# Side-chain swaps in a nanobody against a secreted Saccharothrix protein

The target is a secreted protein from Saccharothrix, or possibly one domain of it: MPPVDAECYVCSSASGERLHLWLKALPGGGVWAWLAESALPAVEFTREESDRLLTLWADLRRMLHAGESSDQLRCVVVTEVDSRQRTVLVYGLQEGFITYWRVGEPRDPVLLDLNAMDELIEAWTDVRT

The starting nanobody, numbered sequentially along its chain, is: QVQLQESGGGLVQAGGSLRLSCAGSGRTSGIIIMAWFRQAPGKEREFVSSIDLDGGKTVYRDSVKGRFTIARDNAANAVYLQMNSLKPEDTAVYYCAAFDESNDLAYWGQGTQVTVSS

Here is the predicted structure of the unmutated complex.
Amino acid sequence: MPPVDAECYVCSSASGERLHLWLKALPGGGVWAWLAESALPAVEFTREESDRLLTLWADLRRMLHAGESSDQLRCVVVTEVDSRQRTVLVYGLQEGFITYWRVGEPRDPVLLDLNAMDELIEAWTDVRT
Amino acid sequence: QVQLQESGGGLVQAGGSLRLSCAGSGRTSGIIIMAWFRQAPGKEREFVSSIDLDGGKTVYRDSVKGRFTIARDNAANAVYLQMNSLKPEDTAVYYCAAFDESNDLAYWGQGTQVTVSS
Repeated sequence: MPPVDAECYVCSSASGERLHLWLKALPGGGVWAWLAESALPAVEFTREESDRLLTLWADLRRMLHAGESSDQLRCVVVTEVDSRQRTVLVYGLQEGFITYWRVGEPRDPVLLDLNAMDELIEAWTDVRT
Repeated sequence: QVQLQESGGGLVQAGGSLRLSCAGSGRTSGIIIMAWFRQAPGKEREFVSSIDLDGGKTVYRDSVKGRFTIARDNAANAVYLQMNSLKPEDTAVYYCAAFDESNDLAYWGQGTQVTVSS
């Protein structure tokens, strides 16, 4: 169950899957994040990790808008809430989509188009404000 | 830059075993997690196992838990995947991955084919 004070952001993946991203601001500029469709626990971002994520998303969004693709995967290392173990969020760029998945996740990668990326960046920025 | 080289793939009968190796070279000091993924024909790449190089904690996909073991080699940037009790559904190209915290990059090897015949 997400915390009562978390906000849910709904977007559709490029494959049409409806996704529910729960976000909550943390003291010091961090973010608590949980994808409801994930089999894995929520993660916490420090301010620095959140800044890295936003920079990474902006870069990928710009490349996606330009029609680029890349063999180079990107990642952000963050902390699982309950276990306090490190985990990795992995992003790739295919023609027409950003791919996302989390190390340890049994599901297929999420495919994000420009609209989904814009919604995520806006949601994340709003939570941090 | 990091380069990853997989080895140890091949053809094996169901119930058999294989050991995959992955060696990293280049600027490896920022790598904190190494992992194995696999991709069967017509399917998307899926996570198999990972190891945190600081402390050695491991994660496994449920379908391989108890059959596969990921372990760190004495060299800091090398890992093995011991695959026992292999099943035909384990047939795939297996990819080594390394995740670098210092530059937010992930690296892949070129993959090694594992084929499990019934």

All structures and binding outcomes here are computed predictions, not measurements.

## Step 1: aspartate 52 to tyrosine, alanine 106 to leucine

These swaps, in the binder's CDR2 and CDR3, are far inferior by the score to the starting design, which remains the template. Originally, Asp52 forms a salt bridge with target Arg86, while Ala106 hydrogen-bonds through its backbone to target Gln72 and Leu73. The variant has no reliable pose, and either swap could be responsible.

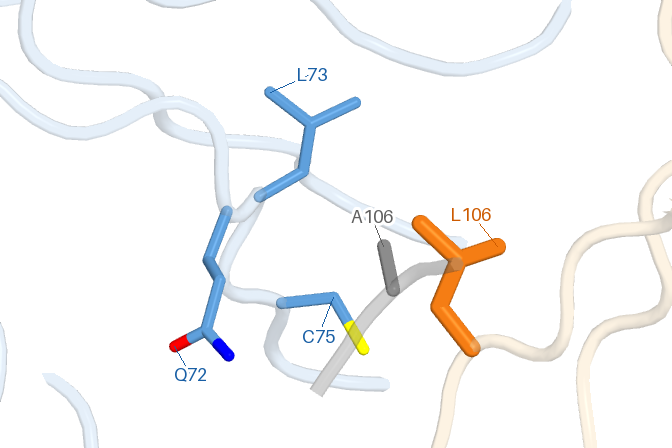
Alanine 106 to leucine beside Gln72, Leu73 and Cys75, with the old side chain gray, the new one orange and target residues blue. These views use one predicted model apiece and draw its polar contacts as dashes; the text counts only contacts that most of the models share.

## Step 2: phenylalanine 99 to valine

Valine at this CDR3 position is inferior by the score. Phe99 covers target Cys75, Val88, Val90 and Val103, whereas valine reaches only the first two, and the pose shifts. This nonpolar patch apparently needs the larger side chain.

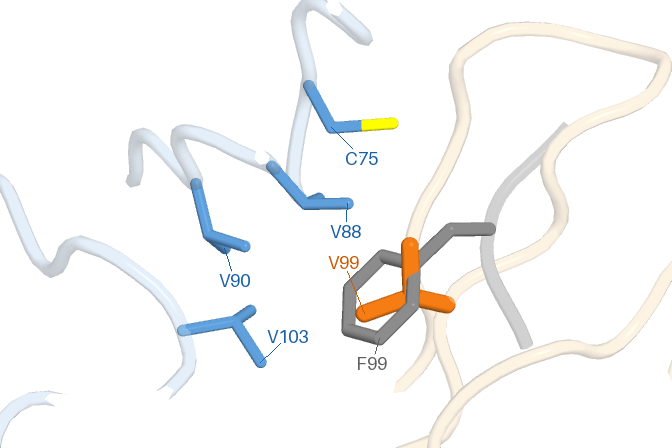
Phenylalanine 99 to valine, with target Cys75, Val88, Val90 and Val103.

## Step 3: alanine 106 to asparagine

The score rates this swap inferior. Ala106 rests against target Leu73, a poor neighbor for a polar amide, which may be why the variant cannot be placed with confidence.

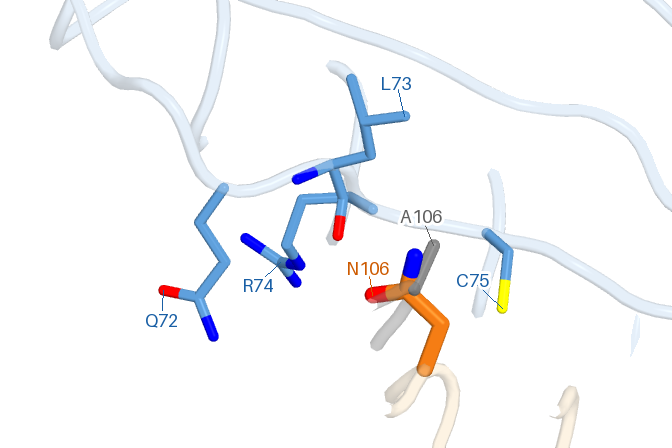
Alanine 106 to asparagine, with target Gln72 through Cys75.

## Step 4: lysine 57 to histidine

This CDR2 swap is superior by the score and becomes the template. Both side chains lie against target Gln85, so the contacts do not explain the gain. Shedding positive charge near target Arg86 may help.

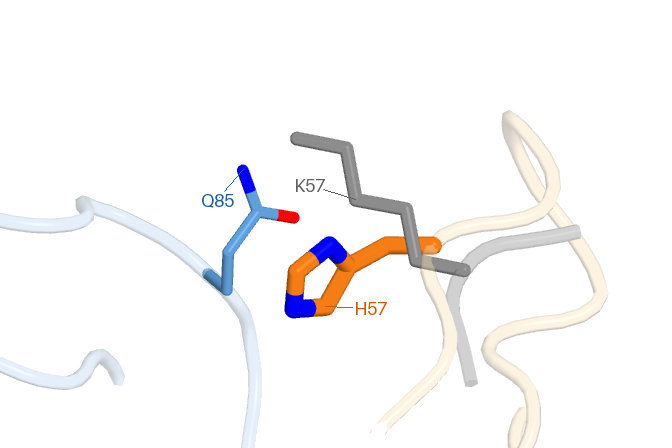
Lysine 57 to histidine, with target Gln85.

## Step 5: serine 50 to valine, tyrosine 107 to glutamate

By the score, this CDR2 and CDR3 pair is far inferior. Ser50 only grazes target Val103, and Tyr107 has no lasting target contact, yet the variant lacks a dependable pose. The contacts offer no explanation, though either residue might support the nanobody's own shape.

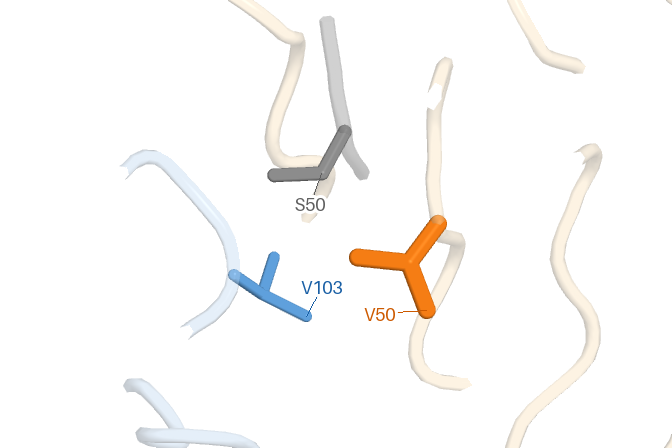
Serine 50 to valine, with target Val103.

## Step 6: serine 102 to glutamate, aspartate 104 to serine

Together these CDR3 swaps are superior by the score, and both enter the template. Ser102 brushes target Arg52, while Glu102 makes no stable contact. Ser104 gives up aspartate's salt bridge to Arg52 but keeps the backbone hydrogen bond with target Cys75. Binder Glu101 loses its bridge to target Arg86 and approaches the like-charged target Glu49. These changes do not account for the gain, but the Arg52 bridge appears dispensable.

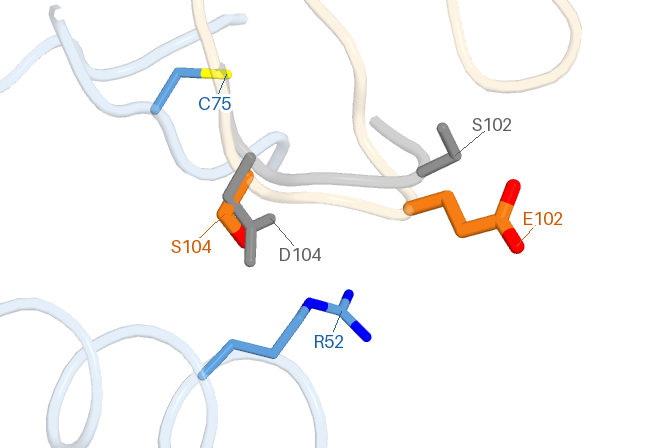
Aspartate 104 to serine and serine 102 to glutamate, with target Arg52 and Cys75.

## Step 7: leucine 105 to tryptophan, alanine 106 to tryptophan

The double swap proves far inferior by the score, with no credible pose. In the template, Leu105 leans on target Gln72 and Ala106 pairs backbones with target Leu73. Two bulky rings may crowd this close approach.

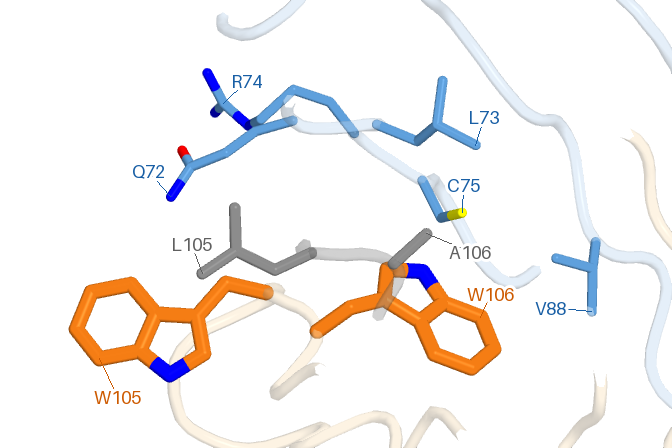
Leucine 105 and alanine 106 to tryptophan, with target Gln72 through Cys75 and Val88.

## Step 8: isoleucine 32 to aspartate, aspartate 52 to valine

The score places this pair far below the template. Ile32, in CDR1, packs against target Val77 and Arg86, but aspartate hardly reaches Val77. Val52 cannot form the salt bridge to Arg86. Charge replaces a nonpolar contact and vice versa, probably a mismatch that Glu101's restored bridge to Arg86 cannot offset.

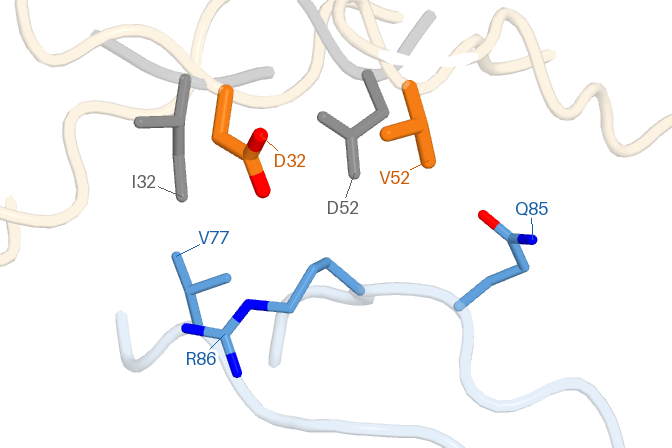
Isoleucine 32 to aspartate and aspartate 52 to valine, with target Val77, Gln85 and Arg86.

## Step 9: alanine 106 to proline

Proline is far inferior by the score. It touches target Leu73, Arg74 and Cys75, but both of alanine's backbone hydrogen bonds disappear. Proline has no amide hydrogen to donate, a likely cause. Binder Asp52 also loses its salt bridge, and Phe99 leaves target Val90 and Val103.

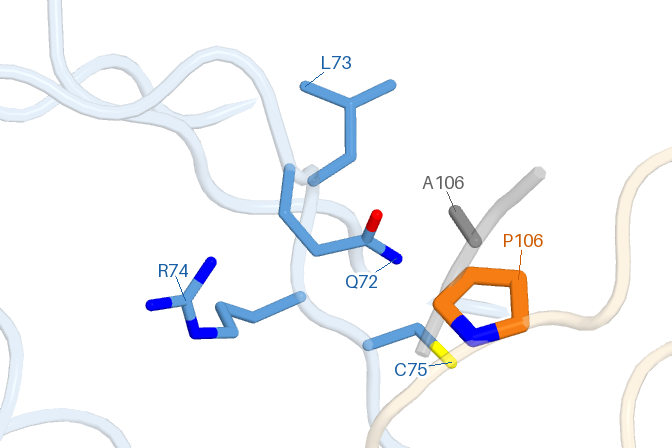
Alanine 106 to proline, with target Gln72 through Cys75.

## Step 10: serine 104 to lysine, leucine 105 to arginine

This variant is far inferior by the score, and its placement is uncertain. The original residues meet target Cys75 and Gln72. Their positively charged replacements may be repelled by target Arg52 and Arg74 nearby.

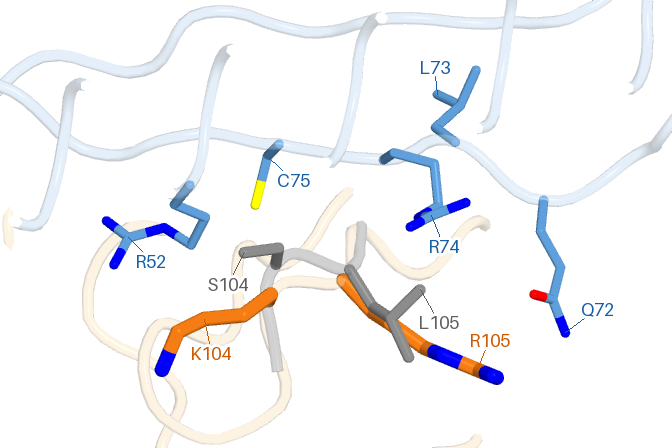
Serine 104 to lysine and leucine 105 to arginine, with target Arg52 and Gln72 through Cys75.

## Step 11: isoleucine 33 to methionine, aspartate 52 to glutamate

These conservative swaps are inferior by the score. In CDR1, Ile33 touches target Arg86 and Val88, but methionine retains only Val88. Glu52 hydrogen-bonds to the backbone of Arg86 instead of pairing with its charge, suggesting that side-chain length matters here.

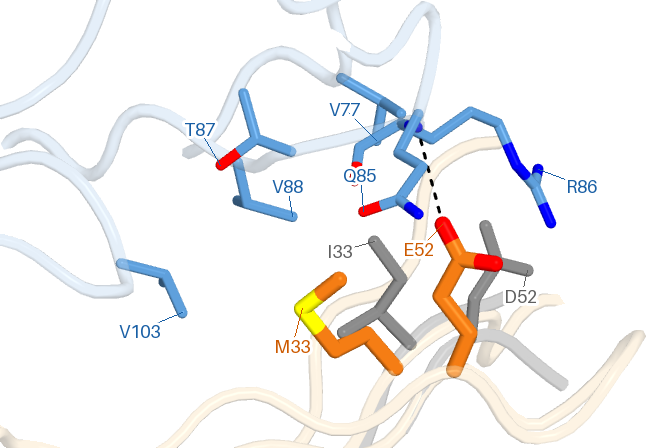
Isoleucine 33 to methionine and aspartate 52 to glutamate, with target Val77, Gln85 through Val88, and Val103.

## Step 12: alanine 106 to asparagine

On the current template, this swap is far inferior by the score. As in step 3, alanine's snug fit against target Leu73 gives way to an unresolved pose, so the intervening changes have not made asparagine acceptable.

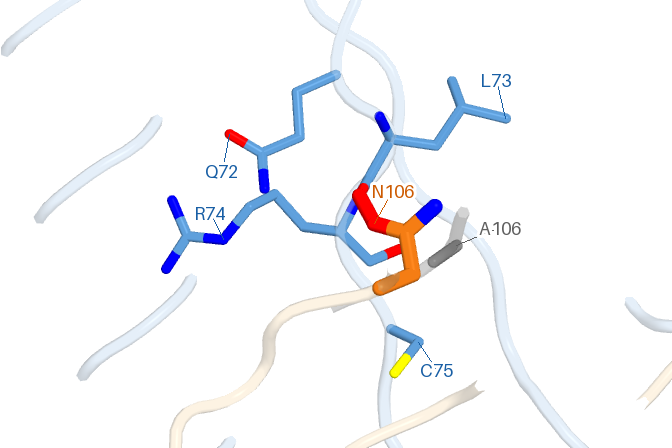
Alanine 106 to asparagine, with target Gln72 through Cys75.

## Step 13: serine 104 to valine, leucine 105 to tyrosine

By the score, the result is far inferior. Val104 keeps the bond to target Cys75 and adds contact with target Arg52, while Tyr105 extends from target Gln72 to Arg74. However, binder Ala106 loses its hydrogen bond to Gln72 and its packing against target Leu73. The added contacts seem to come at their neighbor's expense.

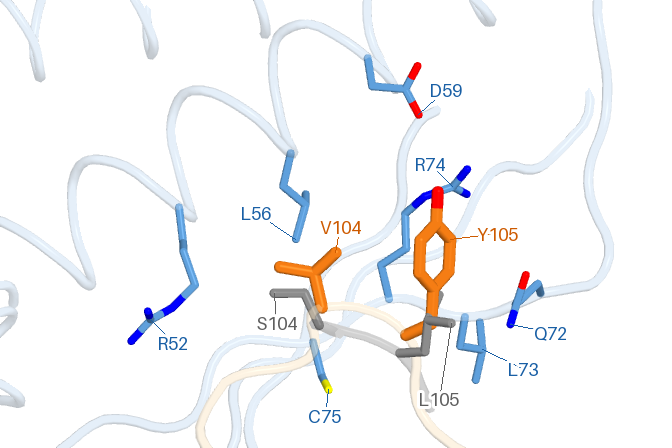
Serine 104 to valine and leucine 105 to tyrosine, with target Arg52, Leu56, Asp59 and Gln72 through Cys75.

## Step 14: isoleucine 32 to valine, glycine 55 to asparagine

This pair is superior by the score and is carried into the template. Val32 preserves isoleucine's contacts with target Val77 and Arg86. In CDR2, where Gly55 makes no steady contact, Asn55 hydrogen-bonds to target Gln85. That bond is a plausible source of the gain, although neither swap is tested alone.

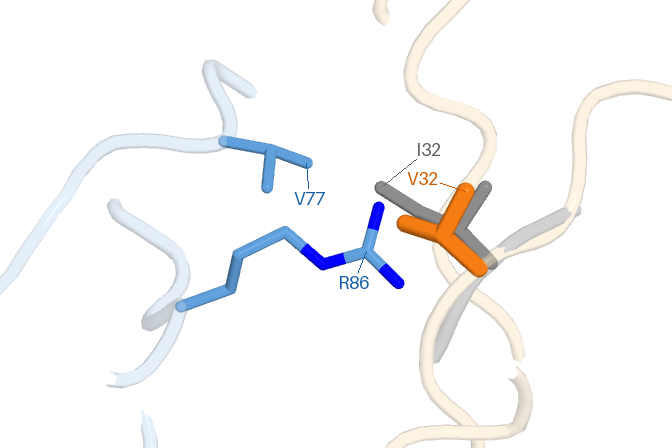
Isoleucine 32 to valine, with target Val77 and Arg86.

## Step 15: leucine 105 to aspartate, alanine 106 to leucine

The score finds these swaps far inferior. Asp105 trades packing on target Gln72 for a salt bridge with target Arg74, and Leu106 retains alanine's contacts. Elsewhere, binder Asn55 loses its bond to target Gln85, and binder Trp108 parts from target Trp101. These losses may outweigh the new bridge.

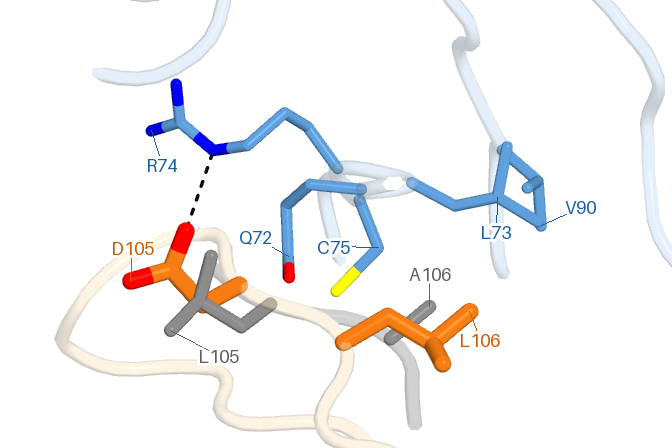
Leucine 105 to aspartate and alanine 106 to leucine, with target Gln72 through Cys75 and Val90.

## Step 16: serine 104 to leucine

Leucine is about level by the score, so the template keeps serine. The backbone bond with target Cys75 persists, and the larger side chain reaches target Arg52 and Leu56 without clear benefit.

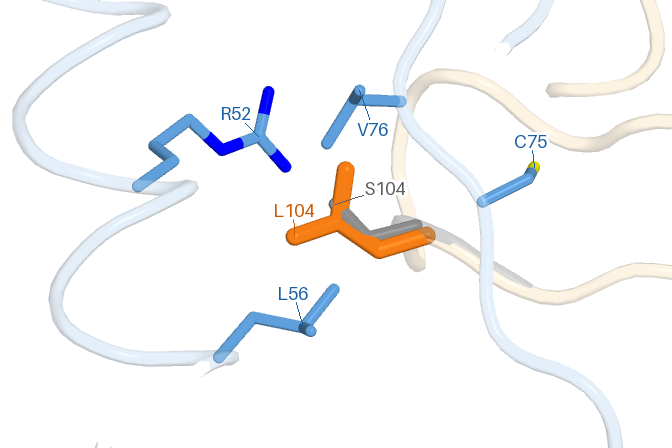
Serine 104 to leucine, with target Arg52, Leu56, Cys75 and Val76.

## The resulting design

The best design is the template from step 14, carrying Val32, Asn55, His57, Glu102 and Ser104. It is far superior to the start by the score, with a confidently predicted interface: QVQLQESGGGLVQAGGSLRLSCAGSGRTSGIVIMAWFRQAPGKEREFVSSIDLDNGHTVYRDSVKGRFTIARDNAANAVYLQMNSLKPEDTAVYYCAAFDEENSLAYWGQGTQVTVSS

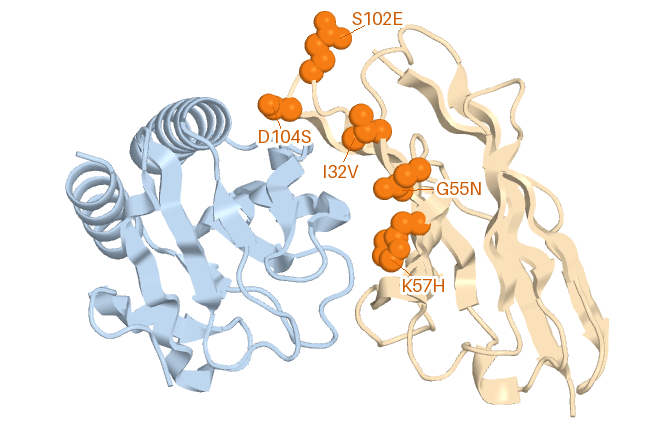
The final complex, with the target pale blue, the binder pale orange and the changed side chains as orange spheres.

## What this target wants from a binder

The predictions favor a CDR3 that pairs its backbone with target Leu73 and Cys75, through binder positions 106 and 104. Alanine is preferred at 106 and leucine at 105, since every variant replacing either fares worse. Position 104 accepts serine or leucine.

The target's nonpolar surface favors a large ring at binder position 99, with branched nonpolar residues at 32 and 33. Framework Phe37, Phe47 and Trp108 extend the coverage across target Trp101 and Val103, though their roles are untested.

Target Arg86 is met by binder Asp52, Asp54 and, in the final model, Glu101 again. Beside it, target Gln85 suits Asn55 and His57.

The predictions argue against proline or asparagine at 106, a small valine at 99, and paired positive charges at 104 and 105. They also discourage replacing Asp52 or changing Ser50 and Tyr107, although those swaps are only tried in pairs. New contacts are not expected to improve binding if they unsettle the ones already there.